# Reading an antibody interface on an HPr domain, one change at a time

The target is an HPr domain-containing protein from Eubacteriales; the sequence used may be one domain of a longer protein. HPr proteins are best known as phosphate carriers in bacterial sugar uptake.

Target sequence: MQSFKFIVKDPVGFHARPVSKLVQEALAFQSNITLKFFDTSVNLKSIFSVLALAVPTNSQIEIIVDGIDEASAIDHLKKILESL

The binder is an antibody Fv, a heavy-chain variable domain paired with a light-chain one.

Starting design: VH: EVKLHQSGAELVNPGASVKISCKAPGYNFILQFAEWVKQRPGHGLEWIGEIFPVLGLTNYNEKFKDKATFTADTSSNTAYMQLSSLTSDDSAVYYCAKLFFRYWGQGTTVTVSS VL: DIELTQSPSSMYASLGERVTITCKASQDVSFLLNWFQQKPGKSPKTLIYHADKLADGVPSRFSGSGSGQDYSLIISSLEFEDMGIYYCLQTHRYPDTFGGGTKLELK

This is the structural model for those sequences.
């Protein structure tokens, strides 16, 4: 199990386009991937669950990855989040 | 591989409208952006815009905001682009794409007669 | 708008040759750069997404690299079937934009 924290940079926050890109990339991994925002944790592979969080700009999130490909998933998801 | 299927070629009169369809198999159609692209010789490829069907959210390239209208039918897994007030400049091949251009449709040729 | 400048605009290459095509963006596109191939009369076929990820069903002789504003598509050993036009595309900032293309012809 590995995790990392990230501050959302998109000026509109986690709206449909960045969330779609993030979820699409998360689906490529076998690991369980959790997005945590405050006290709420959701499956990062579930686009509706992520959109429902409505994470604002400049908010901290945590990505928690647990599975056989967790190391490569962490590396890829960091890169995707930085590119959004 | 046939993942996206577009409607057939169109020969249309100036001033008319045309509606191009793009079918996407699978249950995730409404949860994925559909992208639209114009290609013609001498002008390269141009992004027209996109639609996110589940929310009805549309984003248009400013160049095409008065030319193109996007809709979708979630029950038939079909995205549509309507082109209005056609001129010879609208003669082109139009593509749809999914998963941020990982998959492309076969293209729809629109020819506006003079 | 982010302008993508491809180099070269056209080239000739021999079978088995290593081919490199570049795409320079007018501003940072943060790895959100795709490469696709188009043959005459055919639809585009995506080769590389997110700068360096090989698309499903694409031969391993294709690879991508780069960061920031500078990206490359590499064909390690040219095959006859690789003739066509290659494009880069960015999805980092609206509007999405395309490179002008690189025509690859057999020498």
């Amino acid at each position: 199990m590995q995790s990392f924290k990230f501050i959302v940079k998109d000026p509109v926050g986690f709206h449909a386009r960045p969330v779609s890109k993030l979820v699409q990339e998360a689906l490529a991994f076998q690991s369980n991937i959790t997005l945590k925002f405050f006290d709420t944790s959701v499956n990062l592979k579930s686009i509706f669950s992520v959109l429902a969080l409505a994470v604002p700009t400049n908010s901290q999130i945590e990505i928690i990855v647990d599975g056989i490909d967790e190391a490569s998933a962490i590396d890829h998801l960091k890169k995707i989040l930085e590119s959004l | 591989e046939v993942k996206l299927h577009q409607s057939g070629a169109e020969l249309v009169n100036p001033g008319a409208s045309v509606k191009i369809s793009c079918k996407a198999p699978g249950y995730n159609f409404i949860l994925q952006f559909a992208e639209w692209v114009k290609q013609r010789p001498g002008h390269g490829l141009e992004w027209i815009g996109e639609i996110f069907p589940v929310l009805g959210l549309t984003n248009y390239n400013e160049k095409f905001k008065d030319k193109a209208t996007f809709t979708a039918d979630t029950s038939s897994n079909t995205a549509y682009m309507q082109l209005s007030s056609l001129t010879s400049d609208d003669s082109a091949v139009y593509y749809c794409a999914k998963l941020f251009f990982r998959y492309w449709g076969q293209g729809t040729t629109v020819t506006v007669s003079s | 708008d982010i302008e993508l400048t491809q180099s070269p605009s056209s080239m000739y290459a021999s079978l088995g040759e290593r081919v490199t095509i570049t795409c320079k963006a007018s501003q940072d596109v943060s790895f959100l750069l795709n490469w696709f191939q188009q043959k005459p009369g055919k639809s585009p076929k995506t080769l590389i997404y997110h700068a360096d990820k090989l698309a499903d069903g694409v031969p391993s002789r294709f690879s991508g690299s780069g960061s920031g504003q500078d990206y490359s598509l590499i064909i390690s050993s040219l095959e006859f079937e690789d003739m066509g036009i290659y494009y880069c595309l960015q999805t980092h900032r609206y509007p999405d934009t395309f490179g002008g293309g690189t025509k690859l012809e057999l020498k």

Binder residues carry the prefix H: or L: for heavy or light chain, and residues without a prefix belong to the target. Numbering runs sequentially along each chain, so it will not match standard antibody schemes.

## The site

The starting design sat on helical surface of the target that mixes greasy and charged patches. Ala16, Ile47 and Phe48 offered nonpolar surface to the heavy chain. Arg17, Lys21 and Lys79 brought positive charge, Glu25 brought negative charge, and Ser20, Gln24 and Ser83 were polar. H:Glu50 and L:Asp96 both formed salt bridges with Arg17, and H:Arg102 formed one with Glu25.

Everything here is computed, not measured: the structures are models, and the shifts in binding reflect how well a structure prediction model rated each variant's interface. Each candidate was compared with the running best, which at first was the starting design.

## CDR-H2 at position 52

The first candidate put tryptophan in place of H:Phe52. This phenylalanine, in CDR-H2, packed against Ala16 and Ile47, so the change kept an aromatic ring but made it larger. Predicted affinity fell sharply, and the starting design stayed the running best. The model gave no reliable placement for the new side chain, so its contacts can't be read. The extra bulk may simply have been hard to fit.

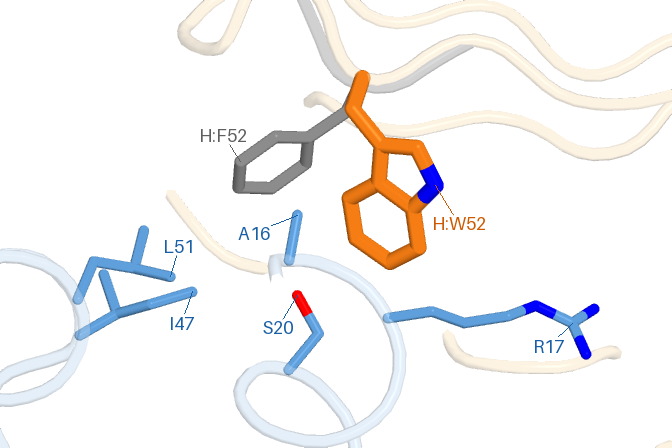
Tryptophan (orange) in place of H:Phe52 (gray), laid onto the earlier design's pose, with target residues Ala16, Arg17, Ser20, Ile47 and Leu51 in blue. These views use one predicted model apiece and draw its polar contacts as dashes; the text follows the consensus of the predictions, so the two can differ.

## CDR-L1 against Ser83

The next candidate placed tryptophan at the light chain's L:Leu32, a CDR-L1 residue whose only contact was packing against Ser83. It was expected to be a far stronger binder, and it became the running best. L:Trp32 packed against Lys21, Ile80, Ser83 and Leu84, and its side chain hydrogen-bonded to both the backbone and the side chain of Ser83. A large aromatic that can also hydrogen-bond probably suits this mixed patch.

Contacts shifted elsewhere too. H:Glu35 gained a salt bridge with Arg17, and L:Ser30 a hydrogen bond to the backbone of Ser83. H:Phe52 no longer packed against Ala16, and L:His92 lost its hydrogen bond to Ser83.

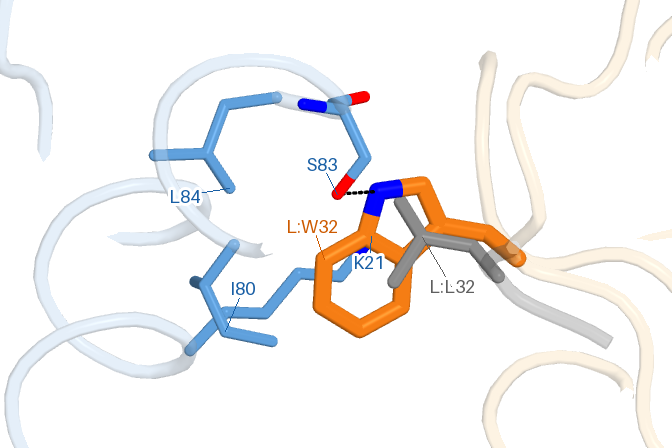
Tryptophan in place of L:Leu32, with target residues Lys21, Ile80, Ser83 and Leu84.

## The middle of CDR-H3

H:Phe100 sits in CDR-H3, where it packed against Arg17, Ser20 and Lys21. One candidate put tyrosine in its place, which adds a single hydroxyl group to the same ring. Predicted affinity dropped by a large margin, and the running best was unchanged. Yet the modelled tyrosine kept all three packing contacts and gained hydrogen bonds to Ser20 and to the backbone of Arg17. The contacts don't explain the drop, and they show that more hydrogen bonds need not mean a better prediction.

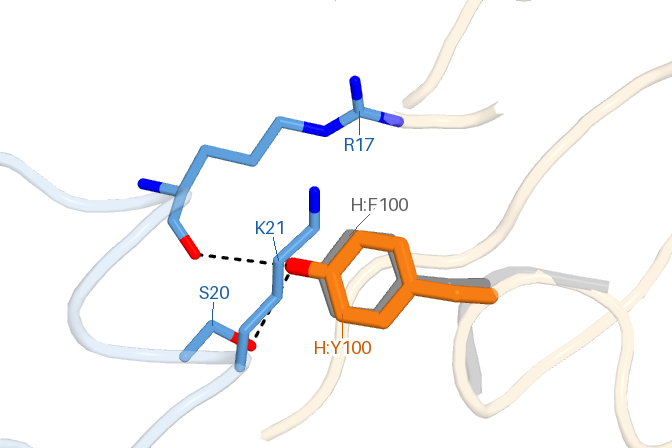
Tyrosine in place of H:Phe100, with target residues Arg17, Ser20 and Lys21.

The following candidate made two changes: lysine in place of the same H:Phe100, and asparagine in place of H:Glu35, the CDR-H1 residue that formed a salt bridge with Arg17. This pair was expected to be a far weaker binder and was not kept. Neither new side chain had a dependable modelled position. Charge offers a likely reason: one change removed a negative partner for Arg17, while the other brought a positive group towards Arg17 and Lys21. The two effects can't be separated.

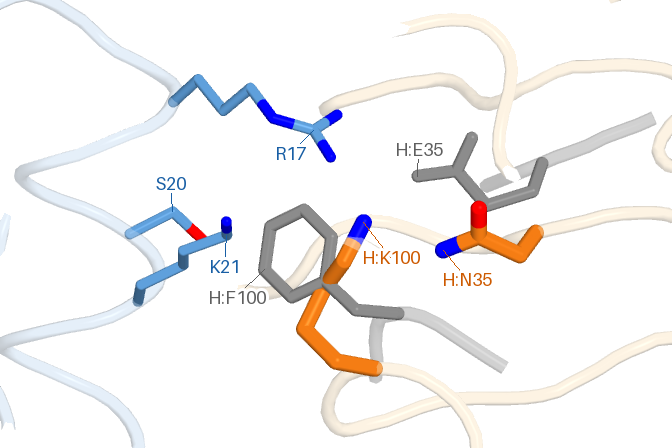
Lysine in place of H:Phe100 and asparagine in place of H:Glu35, with target residues Arg17, Ser20 and Lys21.

## CDR-H2 and the light-chain loops

The next pair brought in isoleucine twice, in place of H:Leu57 in CDR-H2 and of L:Phe31 in CDR-L1. Both old residues were marginal, H:Leu57 grazing Ala16 and L:Phe31 grazing Ser83. Predicted affinity rose, plainly though not dramatically, and the pair was carried forward. H:Ile57 still only grazed Ala16, while L:Ile31 now packed against Ser83. L:Ser30 switched its hydrogen bond from the backbone of Ser83 to the side chain, and L:His50 moved from Ile80 to Glu25. The smaller aliphatic at L:31 may fit better beside L:Trp32, but neither change was tried alone.

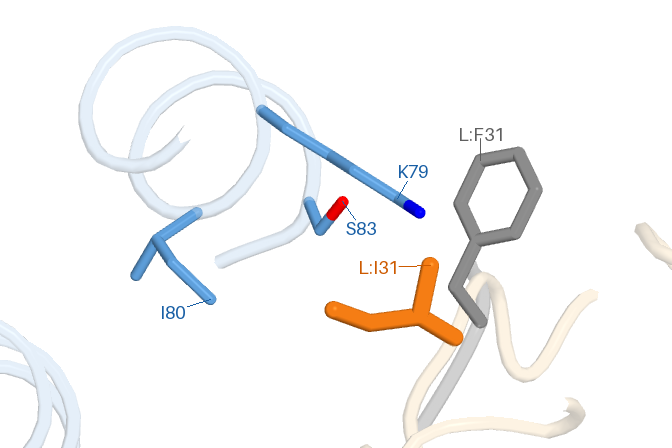
Isoleucine in place of L:Phe31, with target residues Lys79, Ile80 and Ser83.

Another candidate revisited two positions, with tyrosine in place of H:Phe52, which was packing against Ile47, and leucine in place of L:Trp32, with its broad contacts around Ser83. It was expected to be a much weaker binder, so the running best stood. The model placed neither new side chain with confidence. Losing the tryptophan's large surface probably contributed, since the same exchange in the other direction had helped on its own. What the tyrosine did is unclear.

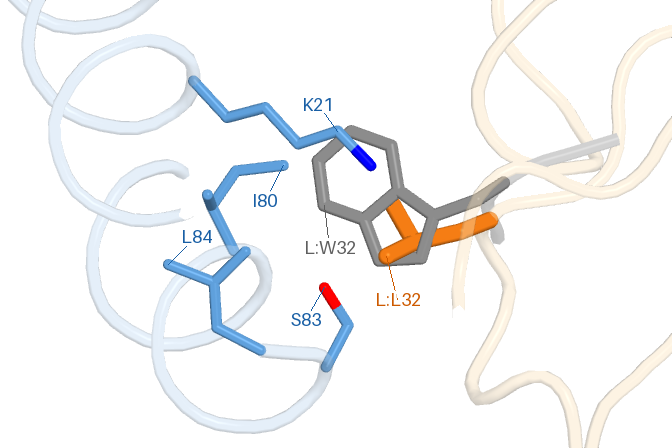
Leucine in place of L:Trp32, with target residues Lys21, Ile80, Ser83 and Leu84.

Position 52 came up again with leucine in place of H:Phe52, joined by leucine in place of L:Tyr94, a CDR-L3 residue packing against Arg17. This candidate was predicted to bind better, by a clear step, and became the running best. H:Leu52 still packed against Ile47, and L:Leu94 still packed against Arg17. Leucine is probably large enough to cover Ile47 without the bulk of an aromatic ring, though the pair doesn't show which change mattered. The salt bridge between H:Glu35 and Arg17 disappeared from the model, evidently without spoiling the prediction.

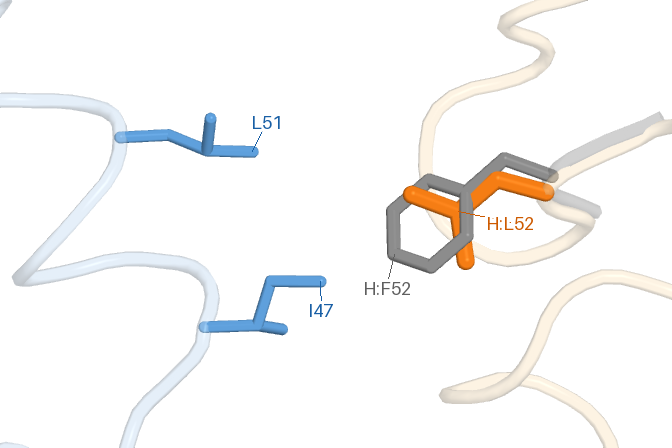
Leucine in place of H:Phe52, with target residues Ile47 and Leu51.

## The edges of the contact surface

The next candidate combined tyrosine in place of H:Leu31, which grazed Ile47 and Phe48 from CDR-H1, with isoleucine in place of H:Leu99, which packed against Gln24 from CDR-H3. Predicted affinity was essentially level, and the running best was kept. H:Tyr31 packed more fully against Ile47 and Phe48, and H:Ile99 held on to Gln24. The H:Glu35 salt bridge with Arg17 returned as well. None of this raised the prediction, so added contacts at this edge may count for little.

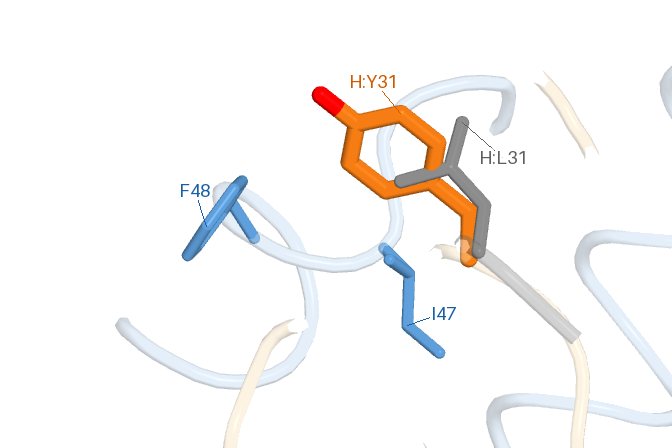
Tyrosine in place of H:Leu31, with target residues Ile47 and Phe48.

On the light chain, threonine replaced L:Ser30, which hydrogen-bonded to Ser83, and glycine replaced L:Leu94, which packed against Arg17. The prediction hardly moved, and neither change was adopted. L:Thr30 packed against Ser83 and hydrogen-bonded to its backbone, while L:Gly94 only grazed Arg17. Most of the leucine's packing was therefore lost at no visible net cost, although a gain at L:30 could have hidden one.

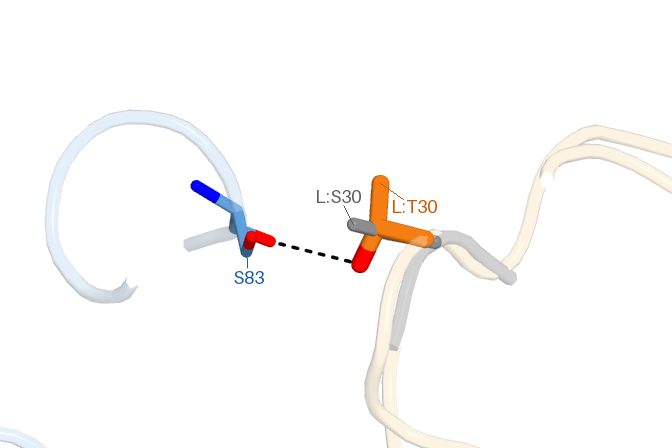
Threonine in place of L:Ser30, with target residue Ser83.

Back in CDR-H2, aspartate replaced H:Glu50, which both packed against Arg17 and formed a salt bridge with it, and arginine replaced H:Ile57, by now packing against Ala16. Predicted affinity declined, and the running best remained. H:Asp50 kept the salt bridge but not the packing, consistent with its shorter side chain. H:Arg57 only grazed Ala16, a small nonpolar residue that gives a charged group little to pair with. Either change could be responsible.

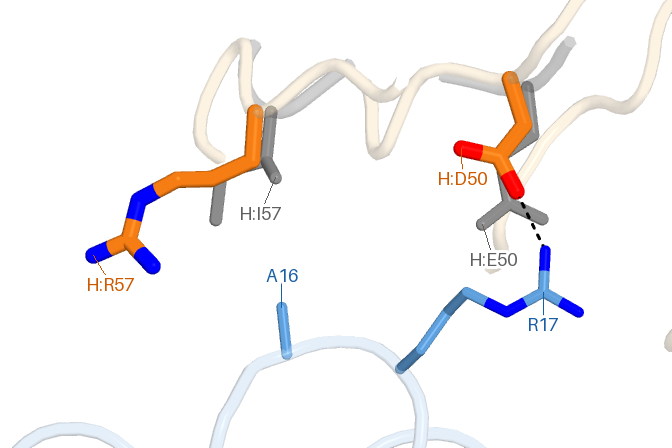
Aspartate in place of H:Glu50 and arginine in place of H:Ile57, with target residues Ala16 and Arg17.

## CDR-H3 and its charges

The next candidate altered two CDR-H3 positions, with proline in place of H:Phe100, still packing against Arg17, Ser20 and Lys21, and isoleucine in place of H:Arg102, the salt-bridge partner of Glu25. It was expected to be a weaker binder and was set aside. Neither new residue made a steady contact with the target. H:Glu35 regained its salt bridge with Arg17, and L:His50 formed a hydrogen bond with Glu25, but these did not make up the difference. Isoleucine has no charge to offer Glu25, which is one likely part of the loss.

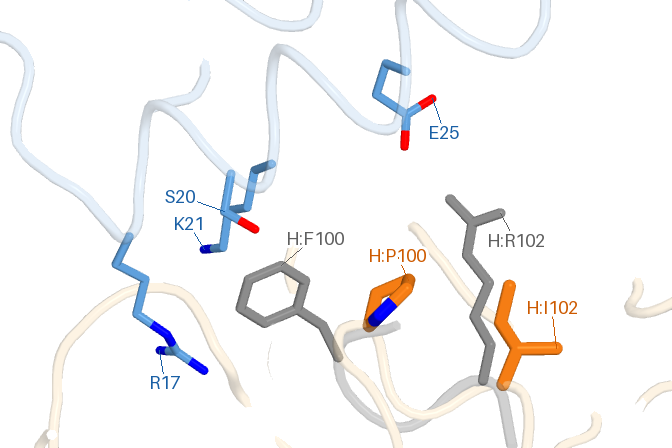
Proline in place of H:Phe100 and isoleucine in place of H:Arg102, with target residues Arg17, Ser20, Lys21 and Glu25.

The same two positions were then both changed to glutamate. Predicted affinity fell steeply, and the running best held. H:Glu100 did form a salt bridge with Lys21 and packed against it, but it lost contact with Arg17 and Ser20. H:Glu102 had no steady contact. Its negative charge replaced a positive one facing the negative Glu25, a likely source of repulsion.

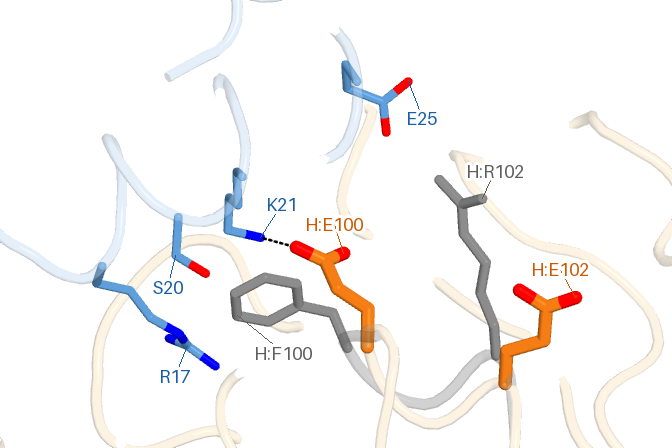
Glutamate in place of both H:Phe100 and H:Arg102, with target residues Arg17, Ser20, Lys21 and Glu25.

## The outer loops and the core beside them

Two leucine-to-isoleucine changes came next, at H:Leu31, which grazed Ile47 and Phe48, and at H:Leu55 in CDR-H2, which packed against Phe48. The candidate was predicted to bind about as well as the running best, which was retained. H:Ile31 packed against Ile47, and its backbone hydrogen-bonded to Gln24; H:Ile55 stayed on Phe48. Swapping one aliphatic for another of equal size probably changed little of the chemistry.

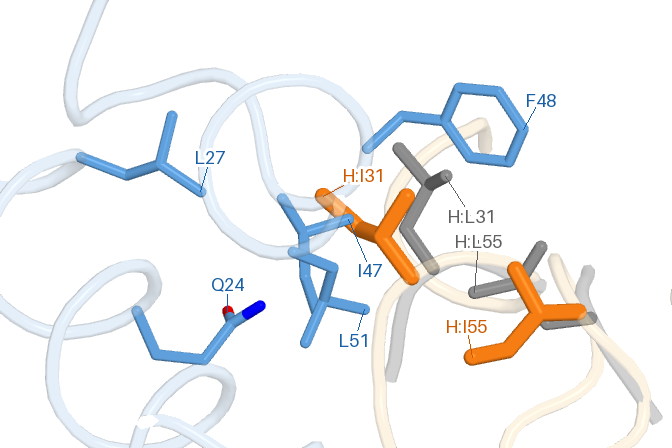
Isoleucine in place of both H:Leu31 and H:Leu55, with target residues Gln24, Leu27, Ile47, Phe48 and Leu51.

Another pair put leucine in place of H:Ile30, which had no steady contact, and aspartate in place of L:Thr91, a CDR-L3 residue whose backbone hydrogen-bonded to Arg17 and Lys21. Predicted affinity stayed flat, and the pair was not taken up. L:Asp91 kept those backbone hydrogen bonds and added a salt bridge with Lys21. A sensible new charge pair thus brought no visible gain, and the contacts don't say why.

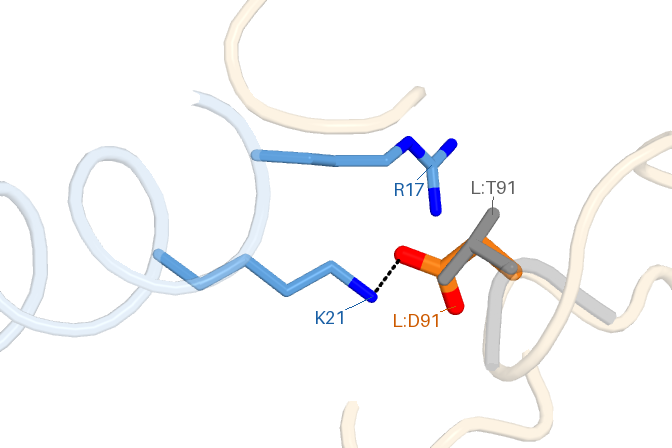
Aspartate in place of L:Thr91, with target residues Arg17 and Lys21.

The next candidate placed aspartate at H:Phe100 and glycine at L:Trp32, two residues with broad packing contacts. It was expected to be a drastically weaker binder, and the running best stayed. H:Asp100 made a salt bridge with Lys21 but no longer packed against the target, and L:Gly32 had no steady contact. Together the changes removed two large aromatic surfaces, which probably outweighed one new charge pair.

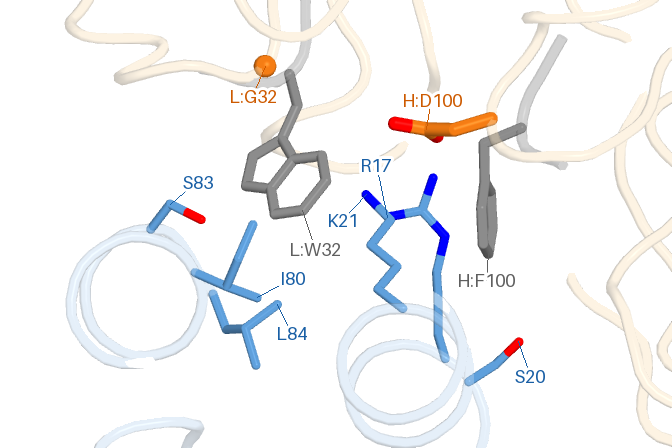
Aspartate in place of H:Phe100 and glycine in place of L:Trp32, with target residues Arg17, Ser20, Lys21, Ile80, Ser83 and Leu84.

Then valine replaced H:Phe33, a CDR-H1 residue packing against Ala16, Arg17 and Ser20, while tryptophan replaced H:Leu55, which packed against Phe48. Predicted affinity fell, and neither change was kept. H:Trp55 reached both Phe48 and Leu51, but H:Val33 only grazed Ser20. The smaller valine probably left much of the phenylalanine's surface uncovered, though the tryptophan's share is unknown.

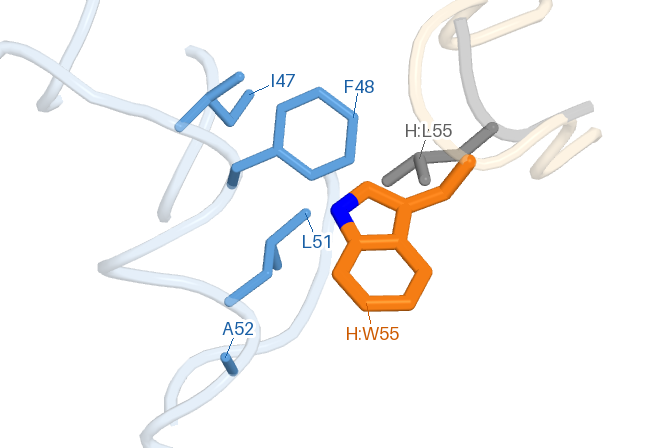
Tryptophan in place of H:Leu55, with target residues Ile47, Phe48, Leu51 and Ala52.

A further candidate put leucine in place of H:Pro53, which had no steady contact, and glycine in place of L:Ser30, which hydrogen-bonded to Ser83. It was predicted to bind about equally well, so the running best was unchanged. H:Leu53 found no steady contact either, and L:Gly30, lacking a side chain, lost the hydrogen bond to Ser83. That bond appears to matter little, unless the other change hid a cost.

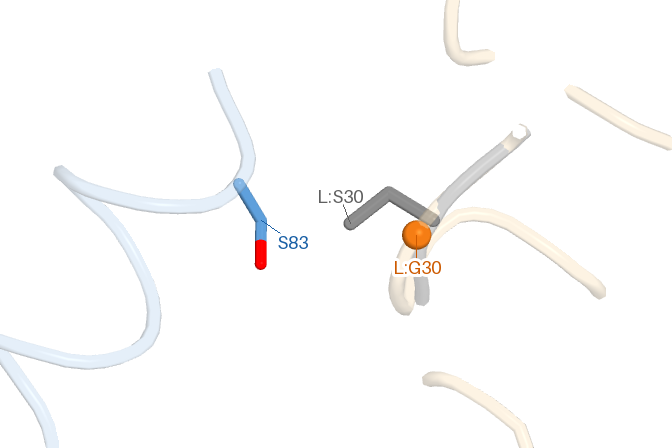
Glycine in place of L:Ser30, with target residue Ser83.

## The finished interface

The overall best was the candidate that brought in H:Leu52 and L:Leu94. It also carried the earlier L:Trp32, H:Ile57 and L:Ile31, and it was predicted to bind far more strongly than the starting design.

Final design: VH: EVKLHQSGAELVNPGASVKISCKAPGYNFILQFAEWVKQRPGHGLEWIGEILPVLGITNYNEKFKDKATFTADTSSNTAYMQLSSLTSDDSAVYYCAKLFFRYWGQGTTVTVSS VL: DIELTQSPSSMYASLGERVTITCKASQDVSIWLNWFQQKPGKSPKTLIYHADKLADGVPSRFSGSGSGQDYSLIISSLEFEDMGIYYCLQTHRLPDTFGGGTKLELK

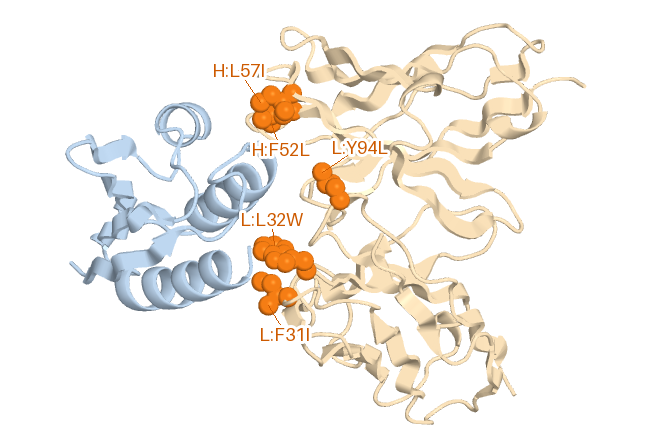
The whole final complex, with the target in pale blue, the binder in pale orange, and the side chains that differ from the start as orange spheres.

## What this target wants from a binder

The predictions favor a large aromatic at L:32, where tryptophan covers Lys21, Ile80, Ser83 and Leu84. This is the best-supported lesson, because the gain from leucine was seen in isolation, and both candidates that removed the tryptophan did much worse, albeit with a second change each time.

They also favor phenylalanine at H:100, against Arg17, Ser20 and Lys21. Tyrosine alone was much worse there, and lysine, proline, glutamate and aspartate all came in losing pairs. A new hydrogen bond or salt bridge did not rescue this position. Phenylalanine also looks preferable at H:33, though valine was tried only alongside another change.

At H:52, facing Ile47, a mid-sized aliphatic such as leucine looks suitable. Tryptophan alone was poor, and tyrosine fell within a losing pair. At H:57, beside Ala16, a nonpolar side chain seems safer than arginine, again on paired evidence.

Charge should complement the target. Acidic H:Glu50 and L:Asp96 suit Arg17, and basic H:Arg102 suits Glu25, so an acidic residue at H:102 is best avoided. Still, extra salt bridges are no guarantee: the one from H:Glu35 came and went without tracking the predictions.

Other positions look more forgiving. H:31, L:30, L:91 and L:94 took changes with little net effect, as did H:55 when leucine became isoleucine. They leave room for variation, while the predicted gains came mainly from fitting side chains to the surface at the center.